Substitutions in an antibody Fv against a CdiI immunity protein

The target is a CdiI immunity protein domain-containing protein from Pseudomonadota.

Target sequence, possibly a single domain: MSNDRFDQELFQRIDEVLLYHWDPDGIARDPVEREHYASFVPEIFSALLDDADGQRVMEILLLLETEFLGLSPRPSHARRVADILVDWRAVLEHKYTGASSY

Starting Fv, numbered sequentially along each chain (H: heavy, L: light, target residues unprefixed): VH: EVQLQQSGPVLVKPGASVKISCKASGYTFTSVHMHWVRQSNGKSLEWIGRISPKSGSTSYKHNFKDKASLTVDKSSSTAYMELHSLTSEDSAVYYCARWPLNYWGQGTTLTVSS VL: QAVVTQESALTTSPGETVTLTCRSSTGAITRRDSVNWVQEKPDHLFTGLIAGTSLRVPGVPARFSGSLIGDKAALTITGAQTEDEAIYFCALLDGNRWVFGGGTKLTVL

Computed backbone of the complex, before any changes:
């Protein structure tokens, strides 16, 4: 996929979803901390494009929670966040490429 | 803590195959992709490929698609790389490294000599 | 088919700040990319320092930081120490594949 507008918007949506829906450290209300999760976005983007059902995305979120952030894993929450991201990919695929994610 | 223990050095003749092991401990083996990298004498690192221990899914650098075969054994938390049709150009130190390349094995020296 | 380029060698002194850079042949390295930094010490001892361009691996000393500077990724050592003498590789994520740079030999004198 080489649609630059698709990529730009998907990156933005991943960034927002990690901050406002995933947010395992609870920092969404603090504007100084908005870039807290930014280093994860490119890895999530790559996994999301290669993984139709979001399983790899969910596994990355769980590892980040435990190994990098030192938190207890939240598998059901990670599953829900991955589903939101898969839905965004499908919406943006329809919007920019005219292709369905079927 | 996290440890990746690789099998010992290997000396083989051209045309042979070899299987290198990487035993993981200190983390949940199936939660993290395993990557393989080689370093030829005095040269930069070259990424070979990666495997998902959960699904068995693999991805390879183009020039390694016919050279390397990655597998895992979940019950022993061990990743394997089989290298085929070896030539002297394959002599190198081979590493396993888990995603995101933060922990590395000690390396396995492969020497292909007639 | 990206080619990743690093300085071949840099020299610094204890206490100094030194910055290593990582450049891609395919264009600017941006927040859409991911760059990892690894350290090689003698006898093939590799450890990861930075993941995701700027995330310090747990246990790595705070003097190591990753960032973007212009169109390059950078590893900065603030207050270099003699034990930081090593070879430093960057790895750029290109799709699901990693492309390594040639490595920078850092000498601390």
């Amino acid at each position: 996929m080489s649609n630059d507008r698709f990529d730009q918007e998907l990156f933005q949506r991943i960034d927002e979803v990690l901050l406002y829906h995933w947010d395992p450290d609870g920092i969404a209300r603090d504007p100084v901390e908005r870039e807290h999760y930014a280093s994860f976005v490119p890895e999530i983007f790559s996994a999301l494009l290669d993984d139709a059902d979001g399983q790899r995305v969910m596994e990355i979120l769980l590892l980040l929670e435990t190994e990098f952030l030192g938190l207890s894993p939240r598998p059901s929450h990670a599953r829900r966040v991955a589903d939101i991201l898969v839905d965004w990919r499908a919406v943006l695929e329809h919007k920019y490429t005219g292709a369905s994610s079927y | 803590e996290v440890q990746l223990q690789q099998s010992g050095p290997v000396l083989v003749k051209p045309g042979a195959s070899v299987k290198i092991s990487c035993k993981a401990s200190g983390y949940t083996f199936t939660s993290v992709h395993m990557h393989w990298v080689r370093q030829s004498n005095g040269k930069s690192l070259e990424w070979i490929g990666r495997i998902s221990p959960k699904s068995g899914s693999t991805s390879y650098k183009h020039n390694f698609k016919d050279k390397a075969s990655l597998t895992v054994d979940k019950s022993s938390s061990t990743a394997y790389m089989e290298l085929h049709s070896l030539t002297s150009e394959d002599s190198a130190v081979y590493y396993c490294a888990r995603w995101p390349l933060n922990y590395w094995g000690q390396g396995t020296t492969l020497t292909v000599s007639s | 088919q990206a080619v990743v380029t690093q300085e071949s060698a840099l020299t610094t002194s204890p206490g100094e700040t030194v910055t290593l850079t990582c450049r891609s042949s395919t264009g600017a390295i941006t927040r859409r990319d991911s760059v990892n930094w690894v350290q090689e010490k003698p006898d093939h001892l590799f450890t990861g320092l930075i993941a995701g361009t700027s995330l310090r691996v747990p246990g790595v000393p705070a003097r190591f930081s990753g960032s973007l500077i212009g169109d390059k990724a950078a590893l900065t050592i603030t207050g270099a120490q003699t034990e930081d003498e090593a070879i430093y590789f960057c790895a750029l994520l290109d799709g699901n594949r990693w492309v390594f740079g040639g490595g920078t030999k850092l000498t601390v004198l």

All structures and binding effects here are computed predictions, not experimental findings.

Round 1 grafts H:R98Y + L:V57I + L:G95W + L:N96L onto the starting design, our first baseline, and loosens its predicted grip. In the baseline, H:R98 forms a salt bridge with E67, L:V57 grazes F68, the L:G95 backbone hydrogen-bonds to S46, and L:N96 hydrogen-bonds to S46 and D50. The variant has no reliable pose. Losing polar partners is a plausible cost, but no single substitution can be blamed.

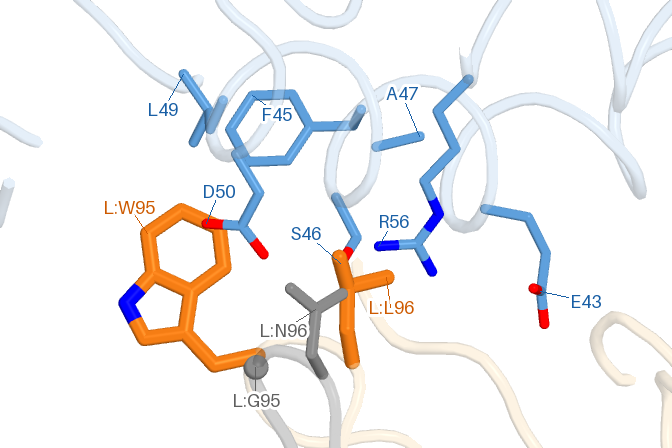
L:N96L + L:G95W laid onto the baseline pose near S46 and D50, with old side chains gray, new ones orange and target residues blue. Throughout, dashed lines are the polar contacts of just the one model drawn; the discussion ignores those that don't recur across predictions.

Round 2 swaps in H:H33D, which is predicted to leave an equally good binder. The histidine in heavy CDR1 rests against R56, whereas aspartate forms a salt bridge with it, and H:K54 picks up contact with Q55. The cost of stripping water from the charges may cancel their attraction. The baseline stays.

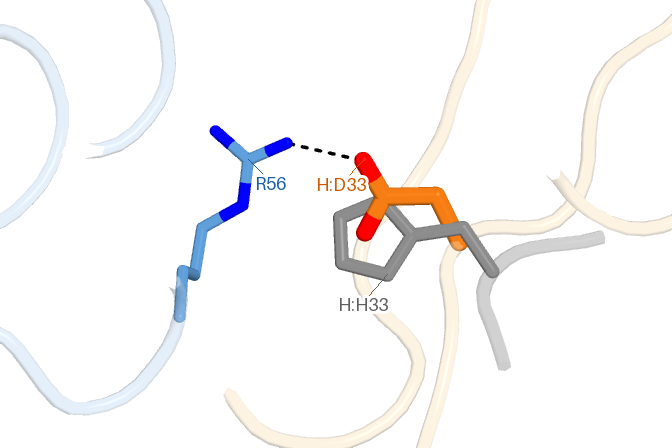
H:H33D beside target R56.

Round 3 sets L:G52T against the baseline, and the predicted advantage goes to the baseline. This light CDR2 glycine just brushes S39. The threonine variant cannot be placed with confidence, so crowding by its branched side chain is only an inference.

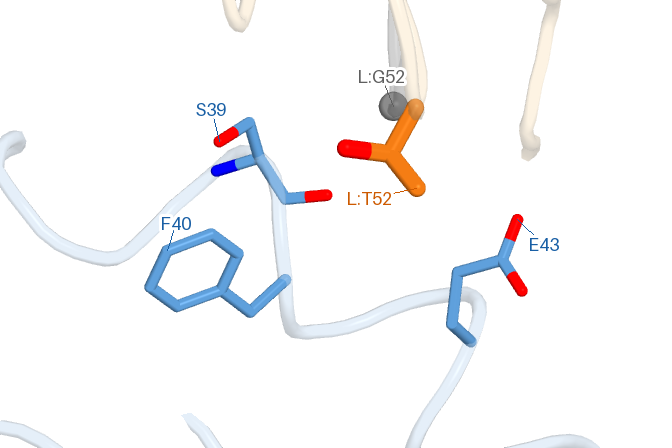
L:G52T overlaid on the baseline pose near S39, F40 and E43.

In round 4 the binder is given L:G52R, and it is predicted to bind worse. Again, no dependable pose shows what replaces the light touch on S39. Arginine and threonine differ greatly, which suggests that the site needs glycine's small size or backbone freedom.

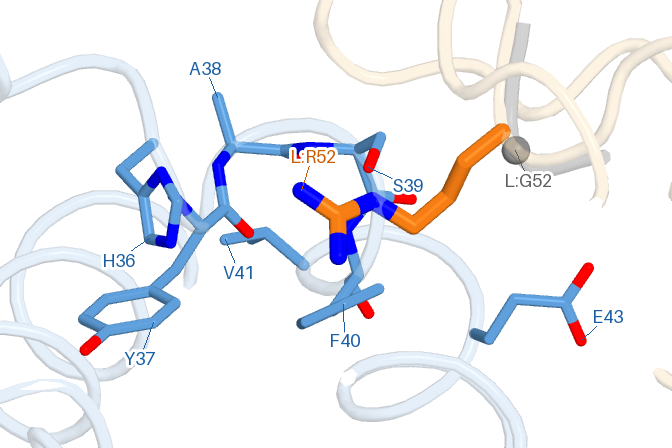
L:G52R overlaid on the baseline pose near target residues H36 through V41 and E43.

Following L:L93F in round 5, predicted binding is reduced. The leucine in light CDR3 lies against E43. A rigid ring may not fit the same space, though the variant's pose is too uncertain to tell.

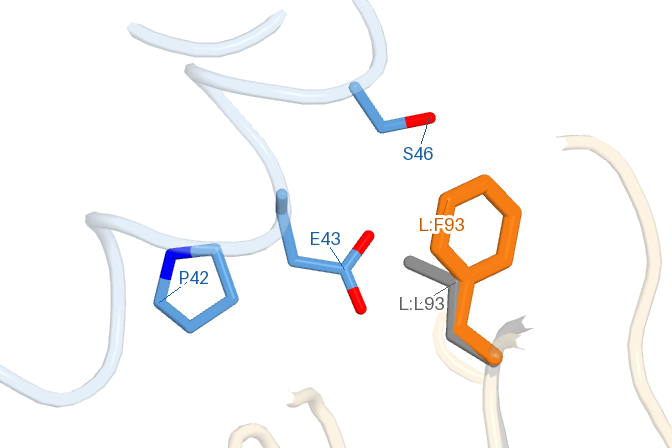
L:L93F laid onto the baseline pose beside P42, E43 and S46.

Applied to the baseline in round 6, L:D33N disfavors modelled binding. The aspartate in light CDR1 only skims P42, and its neutral counterpart gives no trustworthy pose. The contacts do not explain this result.

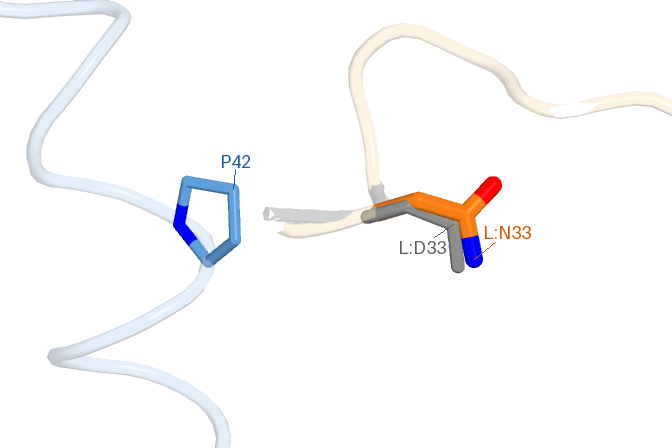
L:D33N laid onto the baseline pose next to P42.

Round 7 grafts on H:H33D + H:K54G + L:R32Y + L:D33H and greatly improves the predicted grip. H:D33 forms a salt bridge with R56 despite the like charge of E59 nearby, while H:G54 gives up the lysine's bridge to E59. L:Y32 leans on F11, where arginine met Q8 and F11, and L:H33 skims P42 as aspartate did. Elsewhere, H:R50 settles against R56, L:N96 against D50 and L:W98 against E43, while L:A51 leaves F68.

An aromatic partner for F11 makes chemical sense, but the credit belongs to the set: only H:H33D has been tried alone, and it ties. All four substitutions enter the baseline.

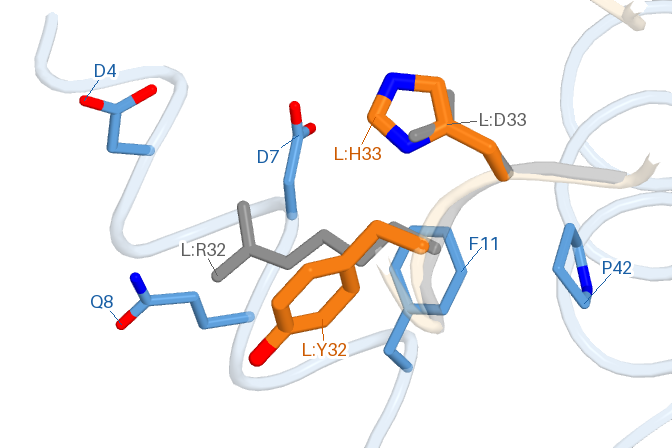
L:R32Y + L:D33H with target D7, Q8, F11 and P42.

Round 8 swaps in L:G52Q, leaving what is expected to be a weaker binder. Glycine sits at the edge of contact with S39, F40 and E43, while glutamine presses against S39 and F40 and hydrogen-bonds to E43. Added contacts need not mean a better fit. As with threonine and arginine, the side chain may strain a close approach of the backbone.

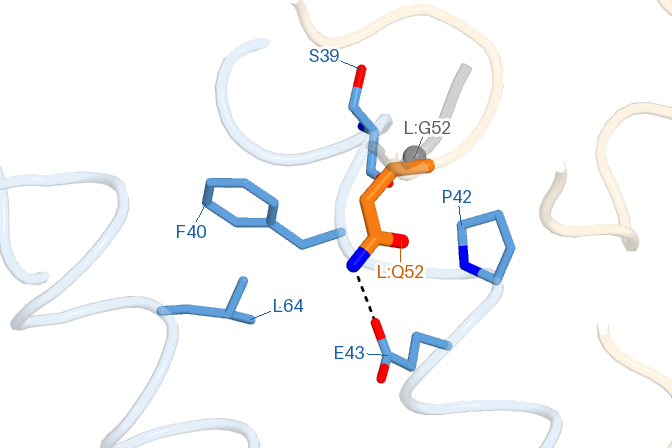
L:G52Q among target S39, F40 and E43.

Round 9 compares L:P58A with the baseline, and the baseline has the computed advantage. The proline in light CDR2 sits against F68, whereas alanine keeps no lasting target contact. Proline's ring probably supplies both a nonpolar surface for the phenylalanine and local rigidity.

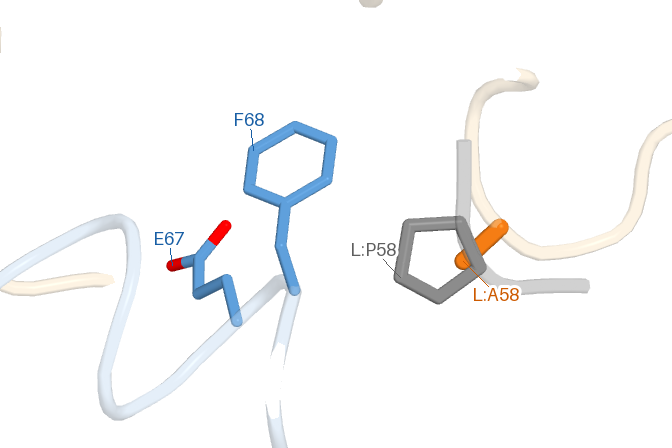
L:P58A near target E67 and F68.

Given L:S34N in round 10, the binder is predicted to bind better. The serine in light CDR1 rests against P42 and E43, while asparagine hydrogen-bonds to E43 and S46, presumably because its amide reaches farther. Nearby, L:R31 trades its salt bridge with D15 for contact with F11, and L:Y32 gains D7 and F45. L:L93 loses its packing against E43, and the L:G95 backbone loses its bond to S46. The exchange appears worthwhile, and L:S34N is carried forward.

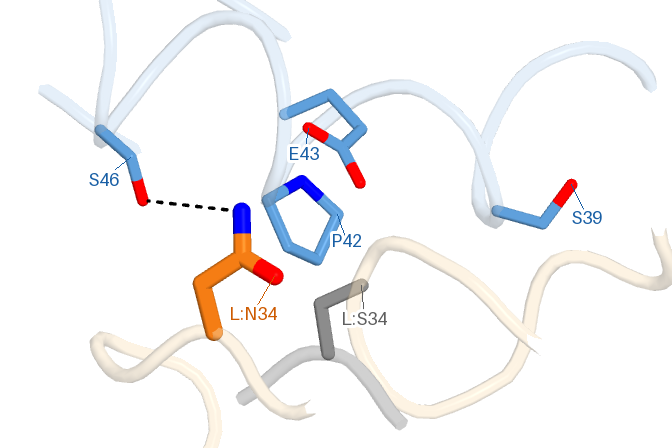
L:S34N with target P42, E43 and S46.

Following H:P100L in round 11, modelled binding drops. The proline in heavy CDR3 contacts F68, and leucine keeps that contact while also reaching E43. The contacts alone do not account for the drop, but proline may hold the loop in a useful shape.

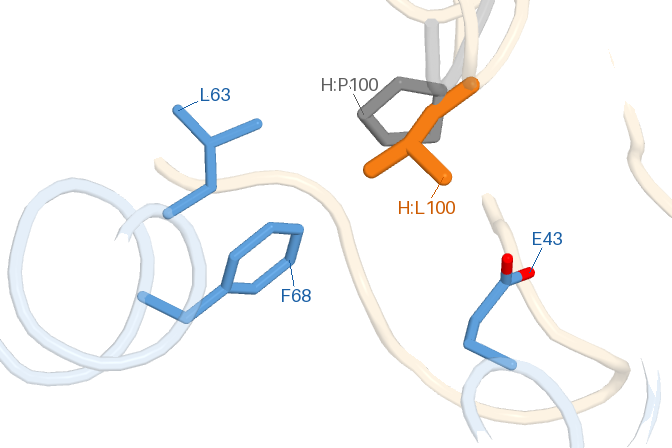
H:P100L among target E43, L63 and F68.

Applied in round 12, H:D33H + L:Y32E + L:H33D + L:N34S strongly disfavors predicted binding. The set removes the aspartate that pairs with R56, the tyrosine lying across D7, Q8, F11 and F45, the histidine skimming P42, and the asparagine bonded to E43 and S46. No reliable pose emerges. Apart from L:Y32E, these are reversions to the start, so undoing earlier gains probably matters, and the new glutamate could also be repelled by D4 and D7.

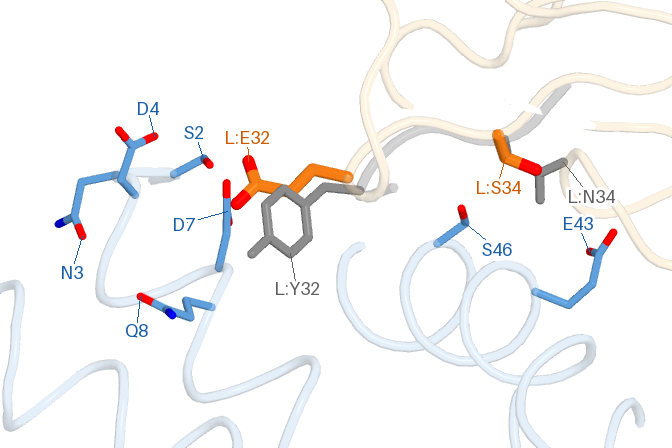
L:Y32E + L:N34S overlaid on the baseline pose near D4, D7, Q8, E43 and S46.

Round 13 grafts on H:D33E + H:N102F + L:P58I + L:N96S and loosens the computed grip. H:E33 keeps the bridge to R56, and H:F102 grazes F68 where asparagine had no stable contact. L:I58 touches E67 as well as proline's partner F68, and L:S96 stays as marginal to D50 as asparagine was. Nothing obvious is lost, so the cause is unresolved, although round 9 makes the proline replacement a suspect.

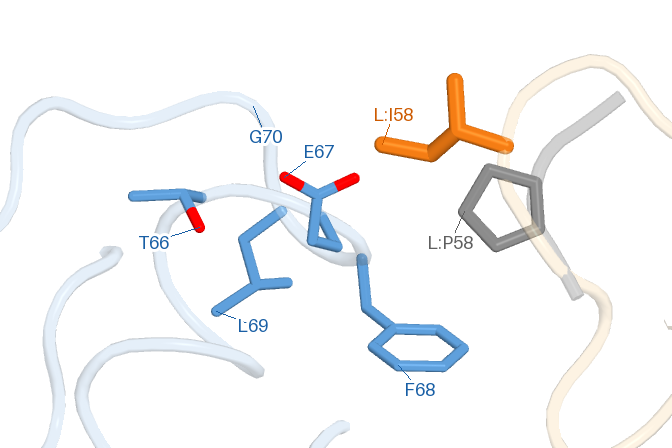
L:P58I beside target E67 and F68.

Round 14 swaps in H:S31G, which is expected to leave a stronger binder. Serine and glycine at this heavy CDR1 position both barely reach E59, so local contacts offer no explanation. Elsewhere, L:N96 closes up against D50, perhaps because the altered loop lets the Fv settle differently. H:S31G joins the baseline.

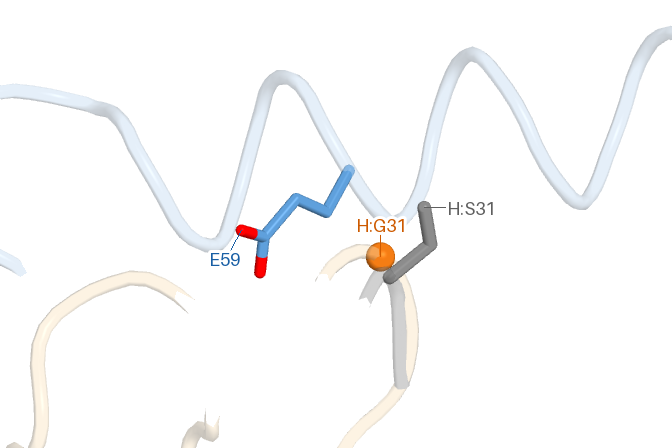
H:S31G next to target E59.

Round 15 puts L:G95I against the baseline, with a large predicted advantage to the baseline. This light CDR3 glycine no longer has a persistent target contact. Isoleucine reaches F45, but the whole pose shifts: H:S59 gains a hydrogen bond to D50, H:W99 meets L64, L:R31 moves from F11 to E35, and L:Y32 loses D7 and Q8. The added bulk seems to pry light CDR1 out of place.

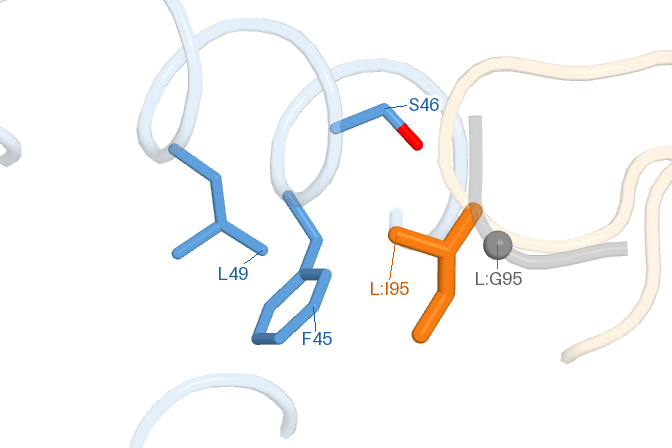
L:G95I near F45, S46 and L49, with the baseline binder laid onto the variant's pose.

If the binder is given L:L93R, as in round 16, it is predicted to bind worse. Leucine only brushes S46. Arginine lies against S46, hydrogen-bonds to its backbone and forms a salt bridge with D50. However, it also comes close to the positive R56, and H:R50 loses its own bridge to D50. The new charge apparently takes over an existing partner while adding repulsion.

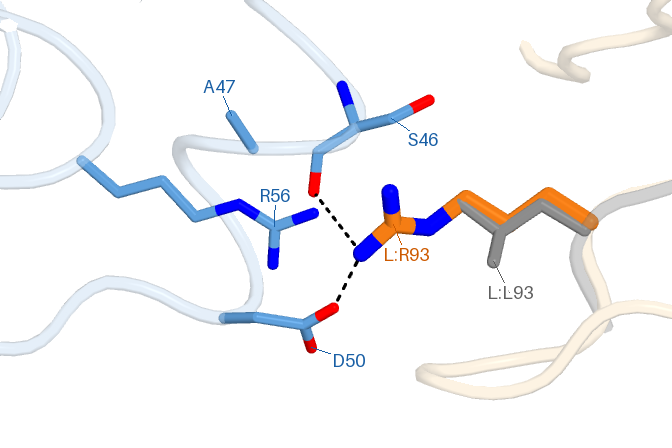
L:L93R with target S46, D50 and R56.

Following H:G31L in round 17, predicted binding is about the same. Leucine rests against E59 and L62, where glycine hardly touches E59. That packing may offset whatever glycine contributes, so glycine's flexibility does not seem to be required here. The baseline keeps glycine.

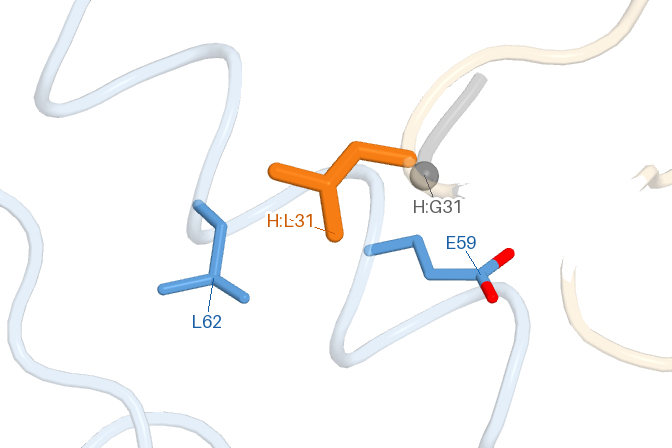
H:G31L beside target E59 and L62.

The best design overall is the one produced in round 14, which carries H:S31G + H:H33D + H:K54G + L:R32Y + L:D33H + L:S34N and is predicted to bind far better than the start.

Its sequence: VH: EVQLQQSGPVLVKPGASVKISCKASGYTFTGVDMHWVRQSNGKSLEWIGRISPGSGSTSYKHNFKDKASLTVDKSSSTAYMELHSLTSEDSAVYYCARWPLNYWGQGTTLTVSS VL: QAVVTQESALTTSPGETVTLTCRSSTGAITRYHNVNWVQEKPDHLFTGLIAGTSLRVPGVPARFSGSLIGDKAALTITGAQTEDEAIYFCALLDGNRWVFGGGTKLTVL

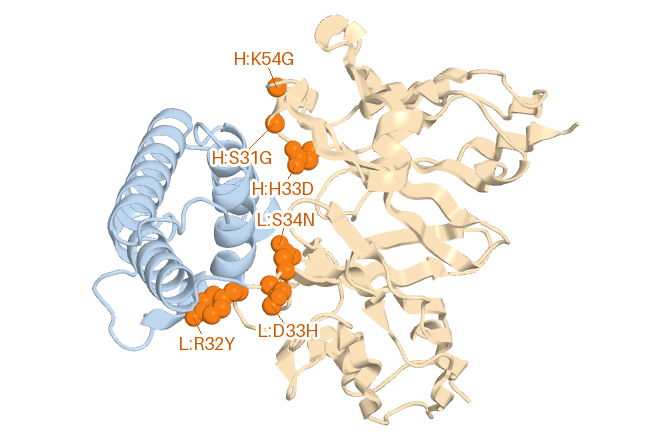
The final complex, with the target pale blue, the binder pale orange and side chains that differ from the start shown as orange spheres.

For this target, the predictions favor hydrogen-bonding partners around E43 and S46: an amide at L:N34, the indole of H:W99 and the backbone of L:G52. They favor nonpolar cover for F40, L63 and F68, supplied by H:V32, H:W99, L:L55 and the prolines H:P100 and L:P58, both of which seem worth keeping. The target's charges are matched by H:D33 at R56, H:R50 at D50 and H:R98 at E67, while the aromatic L:Y32 covers F11 and F45, though its individual benefit is not isolated. At H:31, glycine and leucine serve about equally.

The predictions argue against adding a side chain at L:G52, bulk at L:G95, or a ring or positive charge at L:L93. More generally, they disfavor new contacts that come at the expense of the existing pose or that merely take over another residue's salt-bridge partner.